# Antibody substitutions against a bacterial methylated-DNA--protein-cysteine methyltransferase

The target, methylated-DNA--protein-cysteine methyltransferase: MLFYQKEMTTPLGPMLATADEERLIRLDYGSASEKGELHENHIHSFIDKSPELIEKETKLLQETERQLKEYFNRERYSFSLPYKFYGTSFQKNIWEALVMEVPYGETITYKGLAESAGNRKAVRAVGGAMNKNPFSIVVPCHRVVGQNGKMTGYGGGVDKKVYLLNLETTL

The starting Fv and first reference, with VH and VL each numbered sequentially: VH: EVKLLESGGGLVQPGGSLKLSCAASGFKFLYYEMNWVRQAPGKGLEWIGEISQKLGRTNYTPSLKDKFIISRDNAKNTLYLQMIKVRSEDTALYYCVRPVGLTPTLKSWGQGTLVTVSA VL: QAVVTQESALTTSPGETVTLTCRSSTGAVADGHYANWVQEKPDHLFTGLIGGTSYRFPGVPARFSGSLIGDKAALTITGAQTEDEAIYFCALWINYLHVFGGGTKLTVL

Backbone model:
């Protein structure tokens, strides 16, 4: 299958987006040289054993970049992008609960998210799901904090998590 | 306690215009894309369109694009629907609808306001 | 334009399990279509039940569940109750548009 990639510039550095014809597949912090293999391995594991990845700015990737720019300019507070989750049923349930229940400017604990997803005993597995977040920012794992607001574990580093939380709370 | 209250419906003649309002309370209105949906008598639901948060970008069902203007006043927590050159098929209940955190959702509905287009 | 299709009517009994389906003319329904299920009760009172395929909104009874079954979105009511008699609409998000199906009238006898 054909997949399209674009490296996007953000205040937090480059981000790499990969999409098929209709839907976003991954969005991660990093350049194409840093994260291209991660995106290819994800596609290989879940979608297509022989993917063809092309650097091309599609309408969907243009729209993704536009929404990211609006978010960083504090002009957008949620995302309206067609994306598809690949992962275990548990991971997908956690990512879905996160996007549905933790709006802009709010936070949830790992325990709170486990409870919201209907499995209060799965707190460690929630951390694993956050580590596997396929869409940085769009799936707002930066809004998941430890007890007493402790900043732990974030893709791309805790500095980015702090930046995003400050961005969302200074309005 | 999300509350959405539509108003401004009533009787209008074909070719006329009408502006509907939706008063929002119980949430931070600025943070949500908002939607208009209608139901004609004895018919199903039809999504009219949406408006983004701060920038006010609109998106409409293509066949309805020239019939409606969606706008919002974030200072007044109010969503608007301007109806243009109405026709009899525009007779319907009109609803404002708010998503949850993911904007392509249709969770919270007002009670609707009735527009009747009659000669 | 995409067409979303639902059963026009279904009949069930209290305590039974019933499944309503939602099909797209554009192909298989996937998570990226953000299937929404909305309940209409008399007098035109609408309540969202499910969003994003399977996310049950707060306050919605646990007997309601959403899923993908084959190429379709599905709403399952496990142990239907008489108050579940209503019209159920699905909406799919396709090309940045919400497209409603025609609605399924559920009768609970």
């Amino acid at each position: 299958m054909l997949f399209y990639q674009k490296e996007m510039t953000t205040p937090l550095g480059p981000m790499l987006a990969t999409a098929d014809e209709e839907r976003l597949i991954r969005l991660d912090y990093g350049s194409a040289s840093e994260k291209g293999e991660l995106h290819e391995n994800h596609i290989h594991s879940f979608i297509d054993k022989s993917p063809e990845l092309i650097e091309k700015e599609t309408k969907l990737l243009q729209e993704t970049e536009r929404q990211l720019k609006e978010y960083f300019n504090r002009e957008r507070y949620s995302f309206s992008l067609p994306y598809k989750f690949y992962g275990t049923s548990f991971q997908k349930n956690i990512w879905e609960a996160l996007v549905m229940e933790v709006p802009y400017g709010e936070t949830i604990t790992y325990k709170g998210l486990a409870e919201s997803a209907g499995n209060r005993k799965a707190v460690r597995a929630v951390g694993g799901a956050m580590n596997k977040n396929p869409f940085s920012i769009v799936v707002p794992c930066h809004r998941v904090v430890g007890q007493n607001g402790k900043m732990t574990g974030y893709g791309g580093g805790v500095d980015k998590k702090v930046y995003l939380l400050n961005l969302e709370t200074t309005l | 306690e999300v509350k959405l209250l539509e108003s401004g419906g009533g009787l209008v003649q074909p070719g006329g215009s009408l502006k509907l309002s939706c008063a929002a309370s119980g949430f931070k209105f600025l943070y949500y894309e908002m939607n208009w949906v209608r139901q004609a008598p004895g018919k199903g639901l039809e999504w009219i369109g949406e408006i983004s948060q701060k920038l006010g970008r609109t998106n409409y069902t293509p066949s309805l694009k020239d019939k409606f203007i969606i706008s919002r006043d974030n200072a007044k927590n109010t969503l608007y629907l301007q109806m243009i050159k109405v026709r009899s098929e525009d007779t319907a209940l009109y609803y404002c609808v708010r998503p949850v955190g993911l904007t392509p959702t249709l969770k919270s509905w007002g009670q609707g306001t009735l527009v009747t287009v009659s000669a | 334009q995409a067409v979303v299709t639902q059963e026009s009517a279904l009949t069930t009994s209290p305590g039974e399990t019933v499944t309503l389906t939602c099909r797209s003319s554009t192909g298989a329904v996937a998570d990226g279509h953000y299937a929404n299920w909305v309940q209409e009760k008399p007098d035109h009172l609408f309540t969202g039940l499910i969003g994003g395929t399977s996310y049950r909104f707060p306050g919605v009874p646990a007997r309601f569940s959403g899923s993908l079954i084959g190429d379709k979105a599905a709403l399952t009511i496990t142990g239907a109750q008489t108050e579940d008699e209503a019209i159920y609409f699905c909406a799919l998000w396709i090309n940045y548009l919400h497209v409603f199906g025609g609605g399924t009238k559920l009768t609970v006898l």

All structures and binding outcomes here are computed predictions, and none comes from an assay.

## VL Tyr55Glu

Q: Is VL Tyr55Glu expected to increase affinity for the target?

A: No; a large decrease is expected. This CDR-L2 tyrosine lies against target Glu96, Met100 and Glu101, and hydrogen-bonds to Glu101. In a shifted pose, glutamate trades those contacts for a hydrogen bond to target Tyr83 and brings negative charge near Glu96. Repulsion and lost packing probably both contribute.

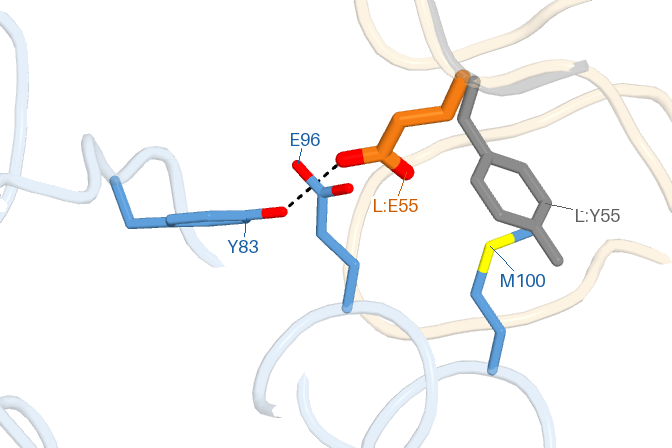
VL Tyr55Glu near target Tyr83, Glu96 and Met100 (blue), with the old side chain (gray) overlaid on the pose of the new (orange). These views use one predicted model apiece and draw its polar contacts as dashes; only those that persist from model to model count as bonds in the text.

## VL Tyr55Asp

Q: Is VL Tyr55Asp an upgrade?

A: No, a large predicted downgrade. Aspartate still touches target Glu96 and Met100, but loses Glu101, and the pose shifts again. Both acids sit near Glu96, suggesting that this acidic patch disfavors negative charge.

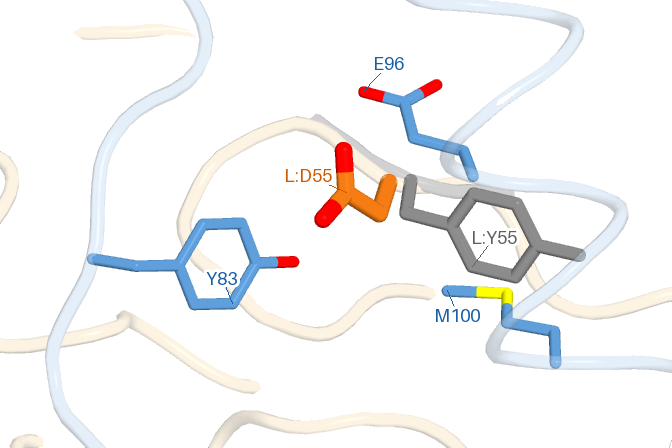
VL Tyr55Asp near target Tyr83, Glu96 and Met100, with the old binder overlaid on the new pose.

## VH Thr105Val

Q: What is the expected effect of VH Thr105Val on binding?

A: It is expected to enhance binding, and this variant becomes the reference. Both residues rest against target Met100 from CDR-H3. Valine replaces a hydroxyl with a methyl while keeping the branched shape, which plausibly suits the nonpolar methionine better.

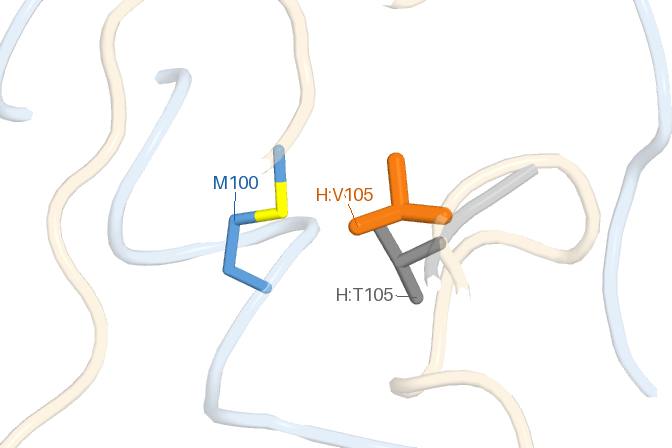
VH Thr105Val beside target Met100.

## VH Lys107Arg

Q: Does VH Lys107Arg do anything to binding at all?

A: Not really; it is predicted to be neutral, so lysine stays. Neither side chain holds a lasting target contact from this CDR-H3 position in this comparison, and the charge is unchanged.

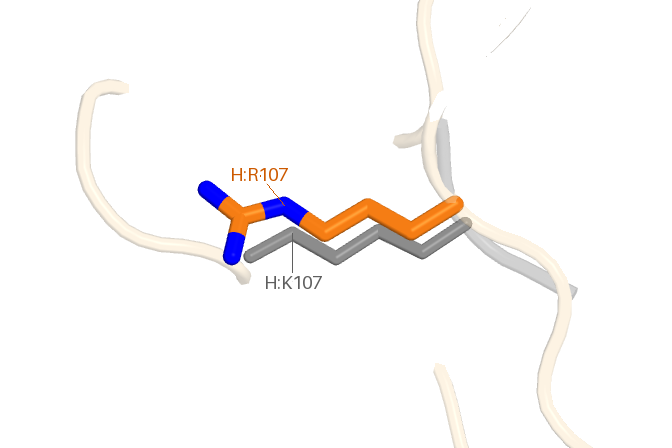
VH Lys107Arg, with no target residue near enough to draw.

## VH Gly101Lys

Q: Is VH Gly101Lys expected to raise affinity?

A: No; a large drop is expected. This CDR-H3 glycine only grazes target Ser78, Val99, Met100 and Pro103. Lysine contacts target Glu101 and Pro103 and hydrogen-bonds to the Glu101 backbone, but VH Thr103 loses its hold on target Ser78 and Ser80. The added bulk may disturb how the loop sits.

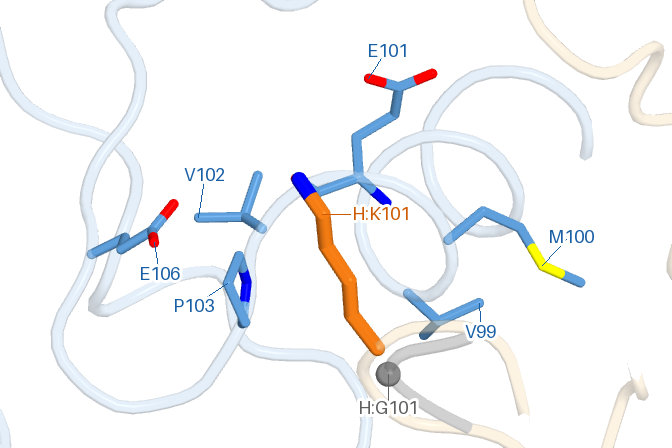
VH Gly101Lys among target Val99, Met100, Glu101 and Pro103.

## VL Ser54Lys

Q: Is VL Ser54Lys an upgrade?

A: No, more of a sidegrade in the prediction, so serine stays. The CDR-L2 serine brushes target Glu96, whereas lysine lies against it and hydrogen-bonds to target Asn93. The cost of ordering a flexible side chain may offset those gains.

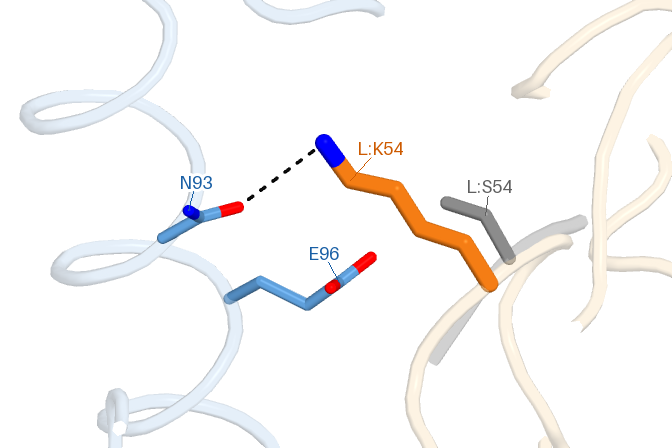
VL Ser54Lys beside target Asn93 and Glu96.

## VL Tyr55His

Q: What should we expect VL Tyr55His to do to binding?

A: Essentially no effect is expected, and tyrosine stays. Histidine preserves the contacts with target Ala97, Met100 and Glu101, including the Glu101 hydrogen bond, and meets Glu96 through a backbone hydrogen bond. Set beside the two acids, this suggests that an uncharged ring able to donate a hydrogen bond suits the site.

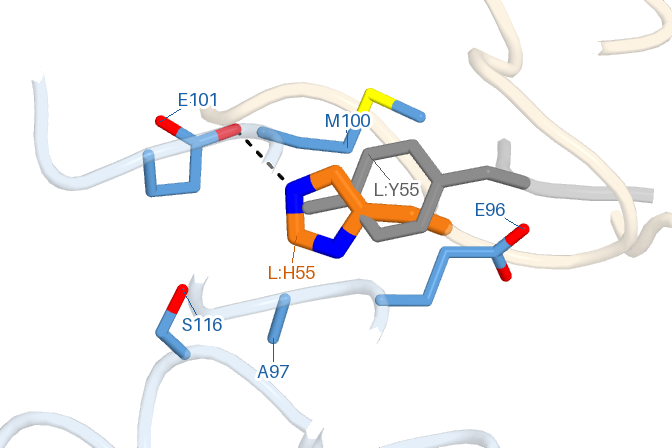
VL Tyr55His near target Glu96, Ala97, Met100 and Glu101.

## VH Tyr31Asn

Q: Does VH Tyr31Asn do anything to binding?

A: Yes, it is predicted to weaken it. The CDR-H1 tyrosine nestles against target Tyr77 and Tyr104. Asparagine offers only a hydrogen bond to the Tyr104 backbone, apparently too little to repay the lost packing.

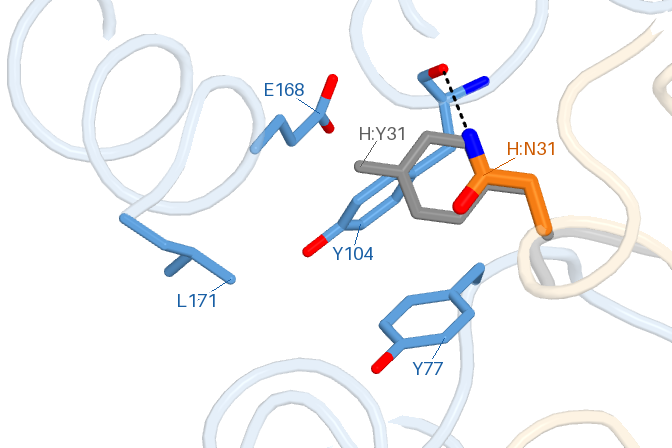
VH Tyr31Asn near target Tyr77, Tyr104, Glu168 and Leu171.

## VL Trp93Phe

Q: Is VL Trp93Phe expected to increase affinity?

A: No; a decrease is expected. The CDR-L3 tryptophan covers target Ser80, Leu81 and Pro82, while phenylalanine just skims Ser80. The smaller ring seems unable to span this stretch of loop.

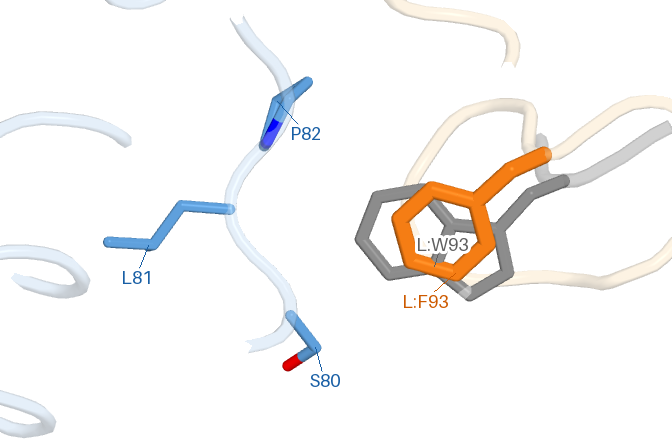
VL Trp93Phe beside target Ser80, Leu81 and Pro82.

## VH Pro104Gln

Q: Is VH Pro104Gln an upgrade?

A: Yes, a predicted upgrade, and it joins VH Thr105Val in the reference. The CDR-H3 proline rests on target Ser80, while glutamine only lightly meets Ser78, Phe79 and Ser80.

The gains appear nearby: VH Leu102 now contacts target Phe79 and Val138 and forms a backbone-to-backbone hydrogen bond with target Leu81. In exchange, VH Thr103 lets go of target Ser78 and Ser80, and VL Tyr34 loses its hydrogen bond to Leu81. Removing the rigid proline may let the loop seat its leucine better.

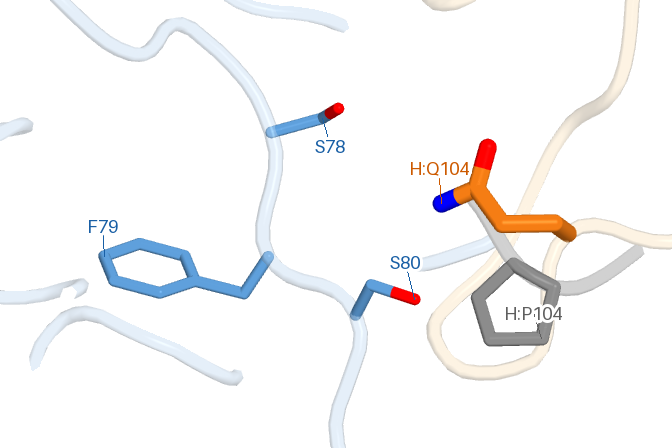
VH Pro104Gln near target Ser78, Phe79 and Ser80.

## VH Leu55Val

Q: In short, what is the expected effect of VH Leu55Val?

A: Binding is expected to stay about the same, and leucine is kept. From CDR-H2, leucine leans on target Glu70 and Glu75, while valine scarcely reaches Glu75. Nonpolar contact with these charged residues may be worth little.

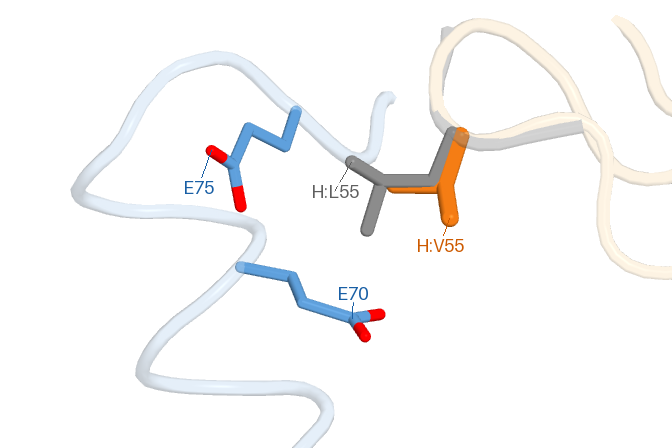
VH Leu55Val beside target Glu70 and Glu75.

## VL Tyr34Arg

Q: Does VL Tyr34Arg change binding at all?

A: Not really; it is computed to be neutral, so tyrosine stays. The CDR-L1 tyrosine contacts target Pro82 and Tyr83 and hydrogen-bonds to the Tyr83 backbone. Arginine finds no stable partner, and contact with target Lys84 passes from VL Asp31 to VL His33. The contacts do not explain why the loss is tolerated.

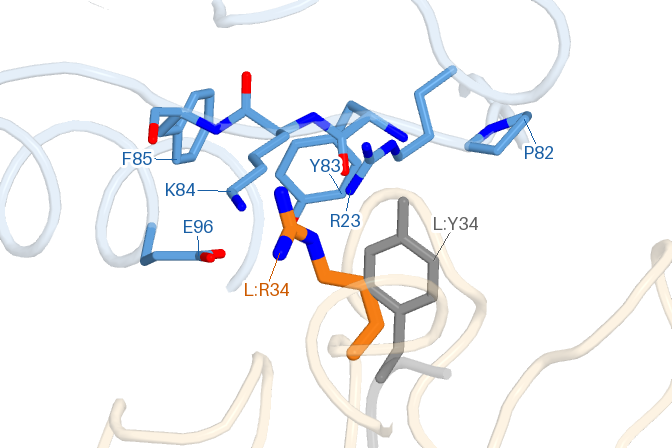
VL Tyr34Arg near target Pro82, Tyr83 and Lys84.

## VH Val105Met

Q: Is VH Val105Met expected to improve affinity?

A: No; no real change is expected, and valine stays. Both residues meet target Met100, though VL Tyr34 loses contact with target Pro82. Taken with threonine, this suggests that nonpolar character matters more here than length.

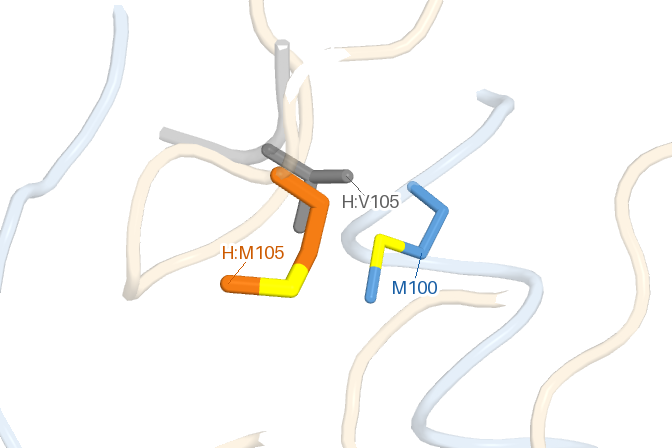
VH Val105Met beside target Met100.

## VH Tyr31Gln

Q: Is VH Tyr31Gln an upgrade?

A: No, a predicted sidegrade, and the reference stands. Glutamine retains tyrosine's contacts with target Tyr77, Tyr104 and Leu171. It is one methylene longer than asparagine, so reach may matter more than aromaticity, although the two were tried on different references.

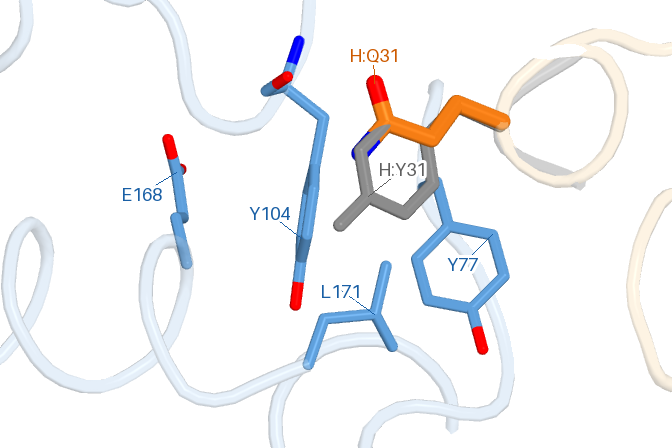
VH Tyr31Gln near target Tyr77, Tyr104, Glu168 and Leu171.

## What the target wants

The best design is VH Thr105Val + VH Pro104Gln. It is predicted to bind far better than the start, and its interface is modelled with confidence.

Its sequence: VH: EVKLLESGGGLVQPGGSLKLSCAASGFKFLYYEMNWVRQAPGKGLEWIGEISQKLGRTNYTPSLKDKFIISRDNAKNTLYLQMIKVRSEDTALYYCVRPVGLTQVLKSWGQGTLVTVSA VL: QAVVTQESALTTSPGETVTLTCRSSTGAVADGHYANWVQEKPDHLFTGLIGGTSYRFPGVPARFSGSLIGDKAALTITGAQTEDEAIYFCALWINYLHVFGGGTKLTVL

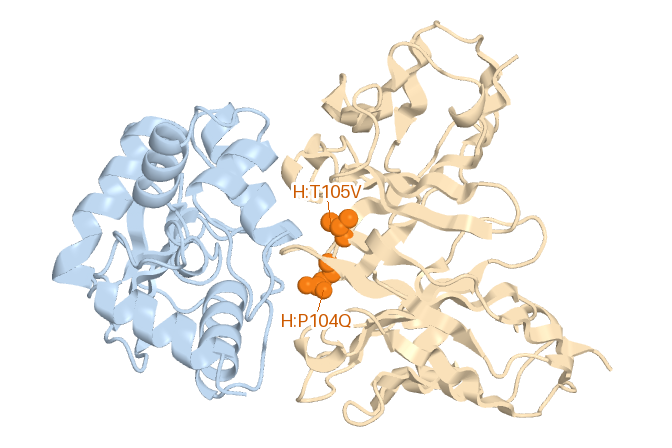
The final complex, with the target pale blue, the binder pale orange and the substituted side chains as orange spheres.

The predictions favor a CDR-H3 that presents nonpolar side chains: valine or methionine at VH 105 against target Met100, and VH Leu102 against target Phe79, Tyr83, Val99 and Val138. Within that loop, they prefer glutamine to proline at VH 104 and strongly prefer glycine to lysine at VH 101.

Around it, they favor a hydrogen-bonding ring at VL 55, tryptophan at VL 93, and a side chain at VH 31 long enough to lie against target Tyr77 and Tyr104. The modelled salt bridges from VH Glu33 to target Arg76 and from VH Arg57 to target Glu70 persist, though no variant tests them. VH 55, VH 107, VL 34 and VL 54 tolerate the substitutions tried, without gain.

The predictions argue against acids at VL 55, near target Glu96, and against shortening VH 31 or VL 93 so far that their packing is lost.